# A minibinder against agropine synthesis reductase

## The starting design

The target was agropine synthesis reductase, or possibly one domain of it, and the binder was an 88-residue minibinder. All structures and effects described here came from a computational model and were not verified by experiment.

Target sequence: MLEPAGRVAMVSGASRGIGRAVAERLACAGYRISAGLRDPRRAPPEWHACRYDAEEAGGAEAWTAATLTEFGRIDVLVNAAGINPMARFRDSDETAFDALMTVNVKAPMRLIRAAWPTLVASGTGRIVNIASLSGKRVRNDNAGYAMAKAALVSLTQAVRREGWEHGIRATAFCPGFVETDMTAHVTKQPRALMSRPEDIAAVIETVVRLPNTASVAELLLNCRHEDML

Starting binder sequence: SEEEEYKEVIIEIFKVMARIIDIIDKMMSKTKDEKEREKLRERLEEIREINELVRKAKNVEDAEEVLKKLEKLLREVEKEMRERKKKS

Backbone model:
Amino acid sequence: MLEPAGRVAMVSGASRGIGRAVAERLACAGYRISAGLRDPRRAPPEWHACRYDAEEAGGAEAWTAATLTEFGRIDVLVNAAGINPMARFRDSDETAFDALMTVNVKAPMRLIRAAWPTLVASGTGRIVNIASLSGKRVRNDNAGYAMAKAALVSLTQAVRREGWEHGIRATAFCPGFVETDMTAHVTKQPRALMSRPEDIAAVIETVVRLPNTASVAELLLNCRHEDML
Amino acid sequence: SEEEEYKEVIIEIFKVMARIIDIIDKMMSKTKDEKEREKLRERLEEIREINELVRKAKNVEDAEEVLKKLEKLLREVEKEMRERKKKS
Repeated sequence: MLEPAGRVAMVSGASRGIGRAVAERLACAGYRISAGLRDPRRAPPEWHACRYDAEEAGGAEAWTAATLTEFGRIDVLVNAAGINPMARFRDSDETAFDALMTVNVKAPMRLIRAAWPTLVASGTGRIVNIASLSGKRVRNDNAGYAMAKAALVSLTQAVRREGWEHGIRATAFCPGFVETDMTAHVTKQPRALMSRPEDIAAVIETVVRLPNTASVAELLLNCRHEDML
Repeated sequence: SEEEEYKEVIIEIFKVMARIIDIIDKMMSKTKDEKEREKLRERLEEIREINELVRKAKNVEDAEEVLKKLEKLLREVEKEMRERKKKS
């Protein structure tokens, strides 16, 4: 297992939900945390918090540069920021679909691109993209969300391929329902039966600590039985 | 300001590092010879060593010394790429 001491983790979406749980778990394990937030004051004072907006040009480069001036390296990147507006394929107003592609697909791609030289230089760079079971199958009318998460799974495969010789290992983490603010409106699954963000964070800590010889390509996690998942 | 100059040098370090990595990746994609691939991996290890120096840099002068090391490495890698093109 890779030791956390001296390693630096960039975590997006760190103010709430899975991103916050991951940042907290990695901090407790001994990682130095660089949190990307729209409002840095929302991070605990012990983290290095940087202003980061997934929709702003240059945001990925600015956050990466700030992390490097503070810590001098990047070893782990967790792309946990995401949105879930309704975007049916029959909707003629594509505003929600464009936002889904920008935030859930392009923003992770831009962060990976900006951090790429340092992830290569780490020799044991780790990337976790929080996708979804919706990226593996479609079970509701939000085709836009499913398409974006499927694209993120494909991006993760490309990153795994191109990063392999550099010691970069990348994982698409595909959860079902998770007890967060994003699922506050969900009634089909009782909240007590949803996956807990802290349990997901524990799995992610394990994944990013695996040596270069033990790479997890995809991790499918469900809080309910499905015939194919 | 000195802080702005430091940040500018850090950004330039990244740009040069990215260029070196891009060249190494192109050379690695064109060869399956394990001896040549191992030499390219040694170049990646040089980048890892220089990256540790980035972490230790405390001021503009430290960062500029790191940048000089990377610029030297870039020139060496560019020369290696040119020599490979002559053999093809």

The binder laid two helices across the target. On helix 1, K7, I10, I11 and F14 rested on the target helix carrying A65, L68 and T69. F14 also reached the target's T118, while A18 and I21 covered its neighbouring P117 and V120. Further along, the binder's D25 hydrogen-bonded to target H166.

On helix 2, R37 and R41 formed salt bridges with target E165, and L44 leaned on H166. The binder's R48 and N51 both met target A121, with R48 also touching G123. The target's R73 paired with the binder's E52 but also lay near its R55, a like charge.

Each variant was made from the working design, meaning the best one up to that point, and compared with it.

## Helix 2 near E165 and G123

Mutating R to S at position 37 left predicted affinity about the same. The arginine had formed a salt bridge with target E165, whereas the short serine made no lasting contact. Elsewhere, the binder's R55 settled against target R73. The lost bridge was apparently dispensable, perhaps because the binder's R41 was still available to E165. The working design kept R37.

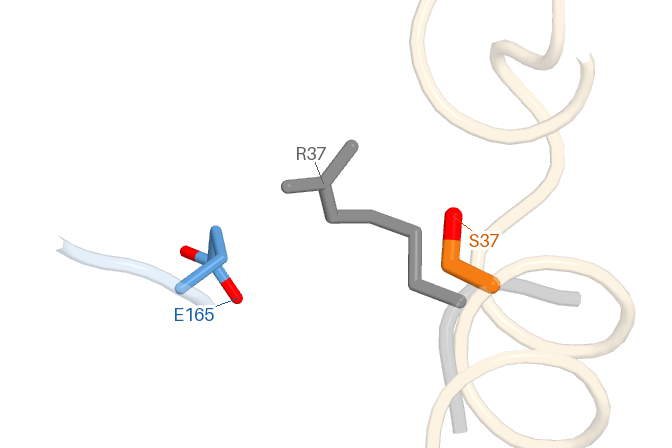
R to S at binder position 37 beside target E165, with the old side chain in gray, the new one in orange and target residues in blue. These views use one predicted model apiece and draw its polar contacts as dashes; the text goes by what most predictions agree on, which may be fewer bonds.

R to I at position 48 gave higher predicted affinity. Arginine had lain against target A121 and G123, and isoleucine touched only G123. New contacts appeared elsewhere, however: the binder's I10 met target L68, V54 met G72, and R55 met R73. A compact nonpolar side chain may have suited this uncharged patch better than a long charged one, letting the helices seat more closely. This variant became the working design.

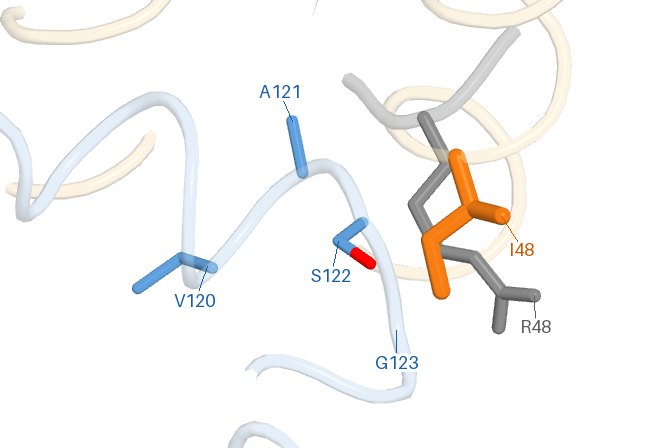
R to I at binder position 48, with target V120, A121, S122 and G123.

## The surface around G72

The next variant combined F to H at position 14, I to M at position 48 and R to W at position 55, and its predicted affinity was much lower. In the working design, F14 had covered target L68, G72 and T118, I48 had touched G123, and R55 had rested on R73. The model could not place the variant reliably, so its contacts were unknown. The bulky tryptophan or the longer methionine might have fitted poorly, but this variant could not separate the three mutations. It was set aside.

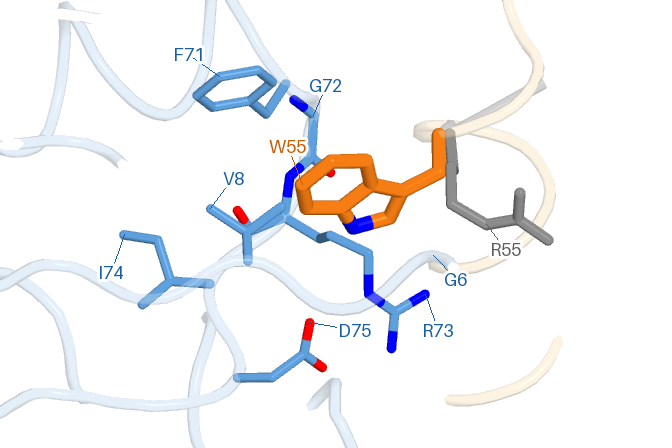
R to W at binder position 55, overlaid on the earlier design's pose, with target residues including F71, G72, R73, I74 and D75.

With F to H at position 14 alone, predicted affinity was essentially unchanged. The smaller, more polar ring stayed on target L68 but lost phenylalanine's contacts with G72 and T118. Since histidine was tolerated, the previous drop probably involved position 48, position 55 or the combination. F14 stayed in the working design.

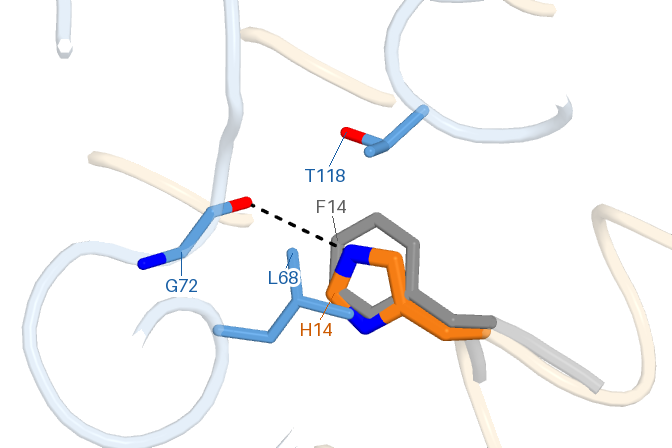
F to H at binder position 14, with target L68, G72 and T118.

## Polar contacts at H166, A121 and E165

Predicted affinity fell sharply with D to Q at position 25. Aspartate had hydrogen-bonded to target H166, and the glutamine variant had no dependable pose. Glutamine can also form hydrogen bonds, but it is longer and neutral, so the site may have required aspartate's reach, its charge or both. D25 was retained.

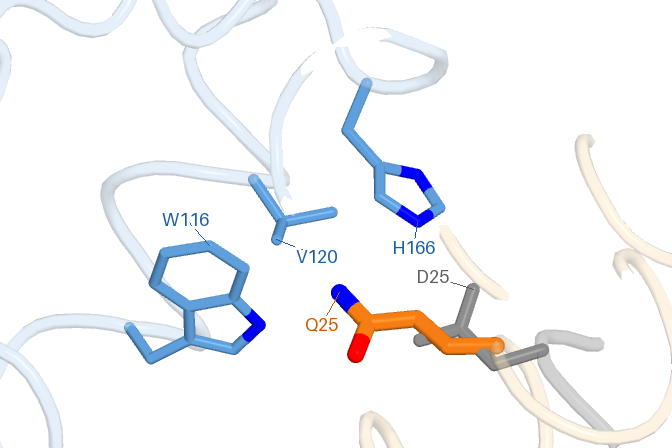
D to Q at binder position 25, with target W116, V120 and H166.

N to Y at position 51 made predicted affinity far lower. Asparagine had fitted against target A121 and hydrogen-bonded to its backbone. With tyrosine, the model found no convincing arrangement of the complex. A large ring probably could neither fit that space nor reproduce the short-range bond, and the mutation was not kept.

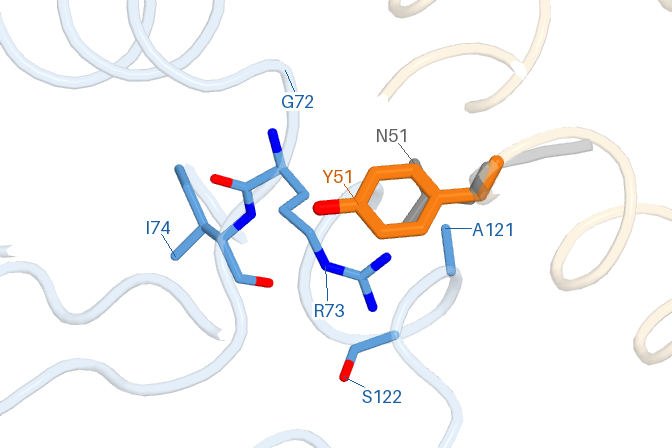
N to Y at binder position 51, overlaid on the earlier design's pose, with target G72, R73, I74, A121 and S122.

Changing R to Y at position 37 led to much lower predicted affinity. The variant could not be positioned with any certainty. Losing arginine's salt bridge to target E165 was an insufficient explanation, because serine had lost it without evident cost. Tyrosine's rigid bulk may have been the problem, though the contacts did not show this. R37 remained.

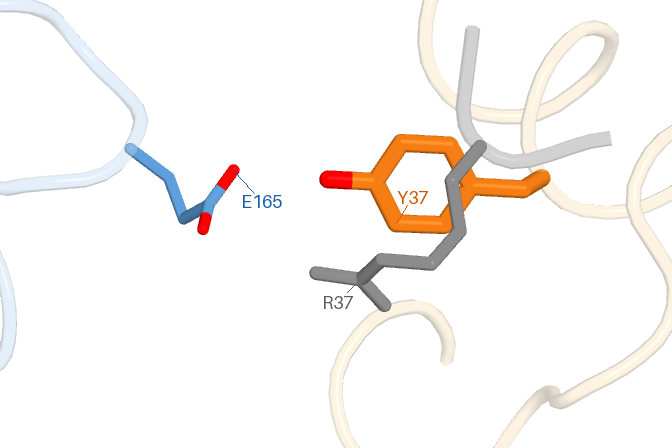
R to Y at binder position 37, with target E165.

## Both helices and the P117 patch

Together, F to I at position 14, R to M at position 37 and N to D at position 51 lowered predicted affinity greatly. The original residues had supplied a ring over target L68, G72 and T118, the bridge to E165, and the bond to the A121 backbone. No trustworthy pose showed what replaced them. Aspartate lacks asparagine's hydrogen-bond donor, which made it one suspect, but none of these substitutions was tested alone. The working design was unchanged.

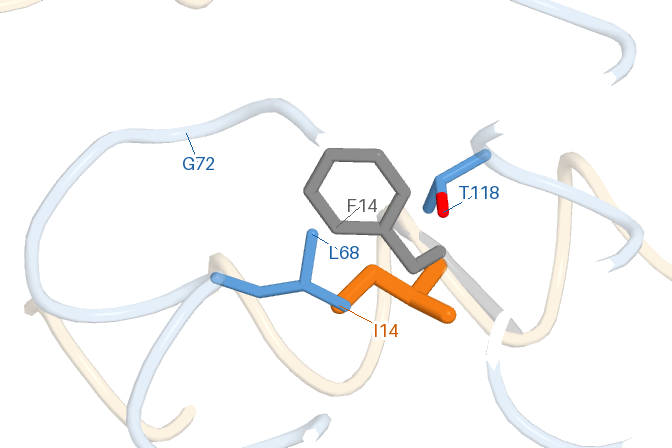
F to I at binder position 14, overlaid on the earlier design's pose, with target L68, G72 and T118.

For A to W at position 18, predicted affinity was far lower. Alanine's methyl group had sat directly on target P117, and the tryptophan variant did not dock reliably. The likely reason was lack of room, since a large indole at such a close approach could hold the helices apart. A18 was kept.

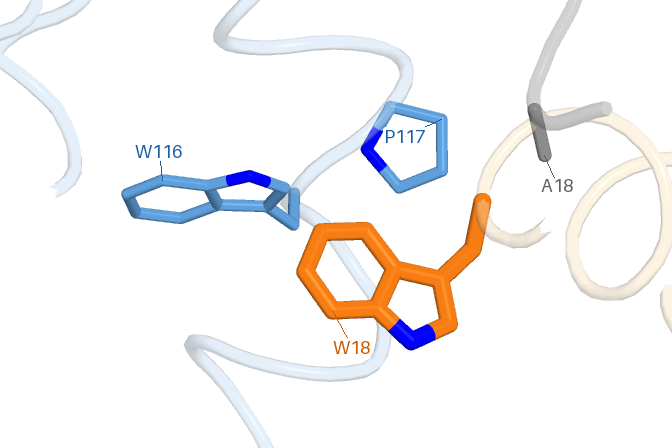
A to W at binder position 18, with target W116 and P117.

## Along A65, T69 and the R73 loop

Predicted affinity was higher after I to L at position 11. Both side chains lay on target A65 and T69, and the binder's I10 actually lost its contact with L68, so the contacts did not explain the gain. Leucine generally favors helices more than isoleucine does, which may have contributed. The mutation entered the working design.

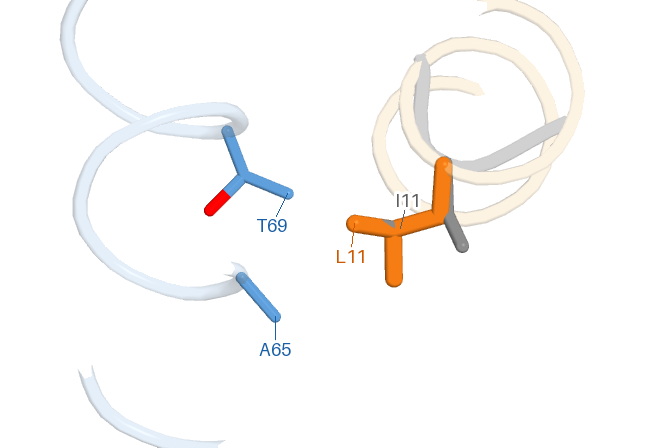
I to L at binder position 11, with target A65 and T69.

A variant carrying Y to R at position 6, F to H at position 14 and R to S at position 55 had higher predicted affinity. Tyrosine had only grazed target T69, whereas arginine hydrogen-bonded to its backbone. Histidine this time preserved phenylalanine's contacts with target L68, G72 and T118. Serine still touched target R73 but removed a positive charge from beside that residue and target R32. The binder's I10 lost contact with T69.

The new bond and reduced repulsion were plausible contributors, given that histidine alone had been neutral earlier, but no single mutation could be credited. All three were carried forward.

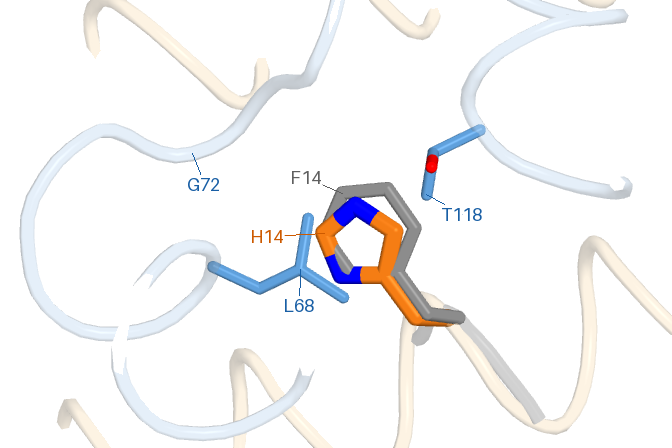
F to H at binder position 14, with target L68, G72 and T118.

## Helix 2 from H166 to R73

L to H at position 44 made little difference to predicted affinity. Histidine kept leucine's contact with target H166 and added a hydrogen bond to the V120 backbone, while the binder's H14 lost touch with T118. That loss, or the cost of stripping water from a polar ring, may have offset the new bond. L44 stayed.

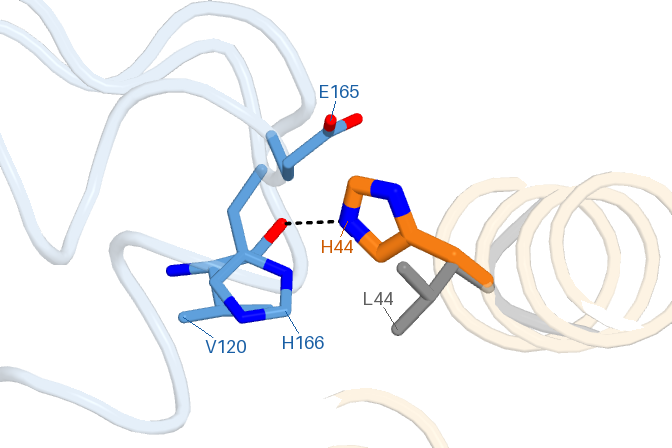
L to H at binder position 44, with target V120, E165 and H166.

After E to D at position 52, predicted affinity held roughly level. The shorter acid still formed the salt bridge with target R73, although the binder's H14 again lost T118. The flexible arginine could presumably accommodate either length. The working design retained E52.

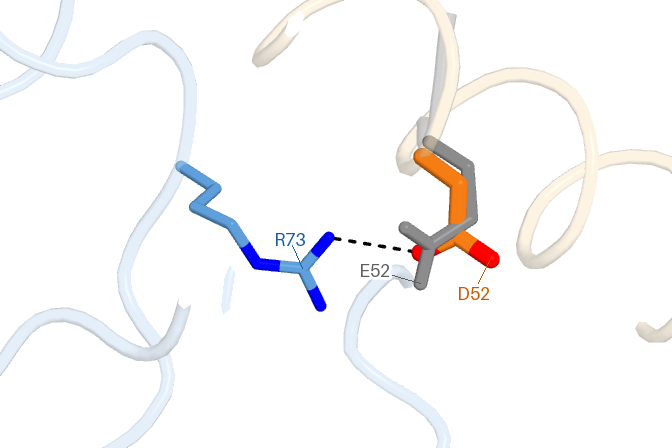
E to D at binder position 52, with target R73.

N to S at position 51 resulted in lower predicted affinity. Serine preserved the hydrogen bond to the backbone of target A121 but no longer packed against that residue as asparagine had. This suggested that filling the space mattered alongside the bond. The mutation was dropped.

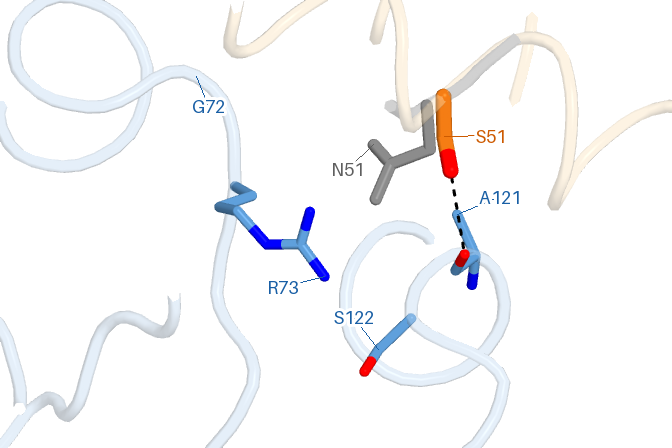
N to S at binder position 51, with target G72, R73, A121 and S122.

Combining I to A at position 21, I to V at position 47 and N to E at position 51 produced much lower predicted affinity. I21 had covered target P117 and V120, while I47 and N51 had both met A121. The variant's placement was too uncertain to assign contacts. It shortened two nonpolar side chains and replaced the amide with an acid, and any of these could have contributed. None was adopted.

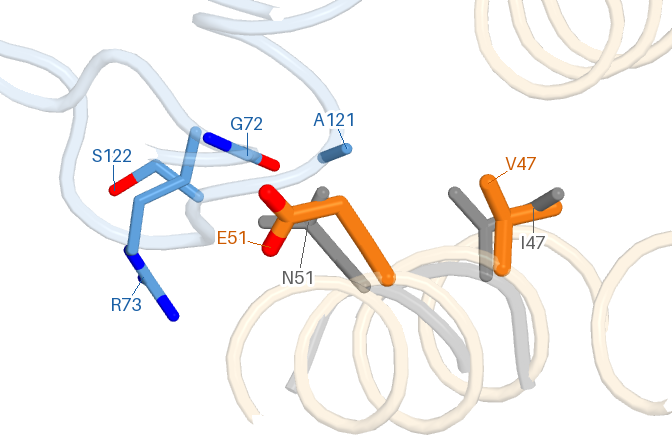
N to E at binder position 51 and I to V at position 47, overlaid on the earlier design's pose, with target G72, R73, A121 and S122.

## The final design

The best design overall carried Y to R at position 6, I to L at 11, F to H at 14, R to I at 48 and R to S at 55. Its predicted affinity was much higher than the starting design's, and its interface was modelled with confidence.

Final binder sequence: SEEEERKEVILEIHKVMARIIDIIDKMMSKTKDEKEREKLRERLEEIIEINELVSKAKNVEDAEEVLKKLEKLLREVEKEMRERKKKS

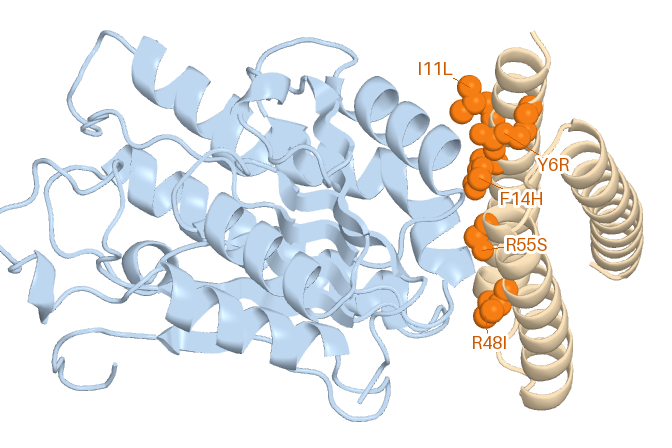
The final complex, with the target in pale blue, the binder in pale orange and side chains that differ from the start as orange spheres.

## What the target wants from a binder

On binder helix 1, the predictions favored leucine at 11 over target A65 and T69, a phenylalanine or histidine ring at 14 over L68, small alanine at 18 against P117, and aspartate at 25 for H166. I21 covered target P117 and V120 but was never changed alone.

On helix 2, they favored isoleucine at 48 against target S122 and G123, and asparagine at 51, which both packed on A121 and bonded to its backbone. Either acid at 52 could pair with target R73, position 44 accepted leucine or histidine, and the salt bridge from 37 appeared optional. Arginine at 6, bonding to the target's T69 backbone, and serine at 55, beside its R73, were favored only as part of a combination.

The predictions argued against large aromatic side chains at binder positions 18, 37 and 51, glutamine at 25, and shrinking 51 to serine.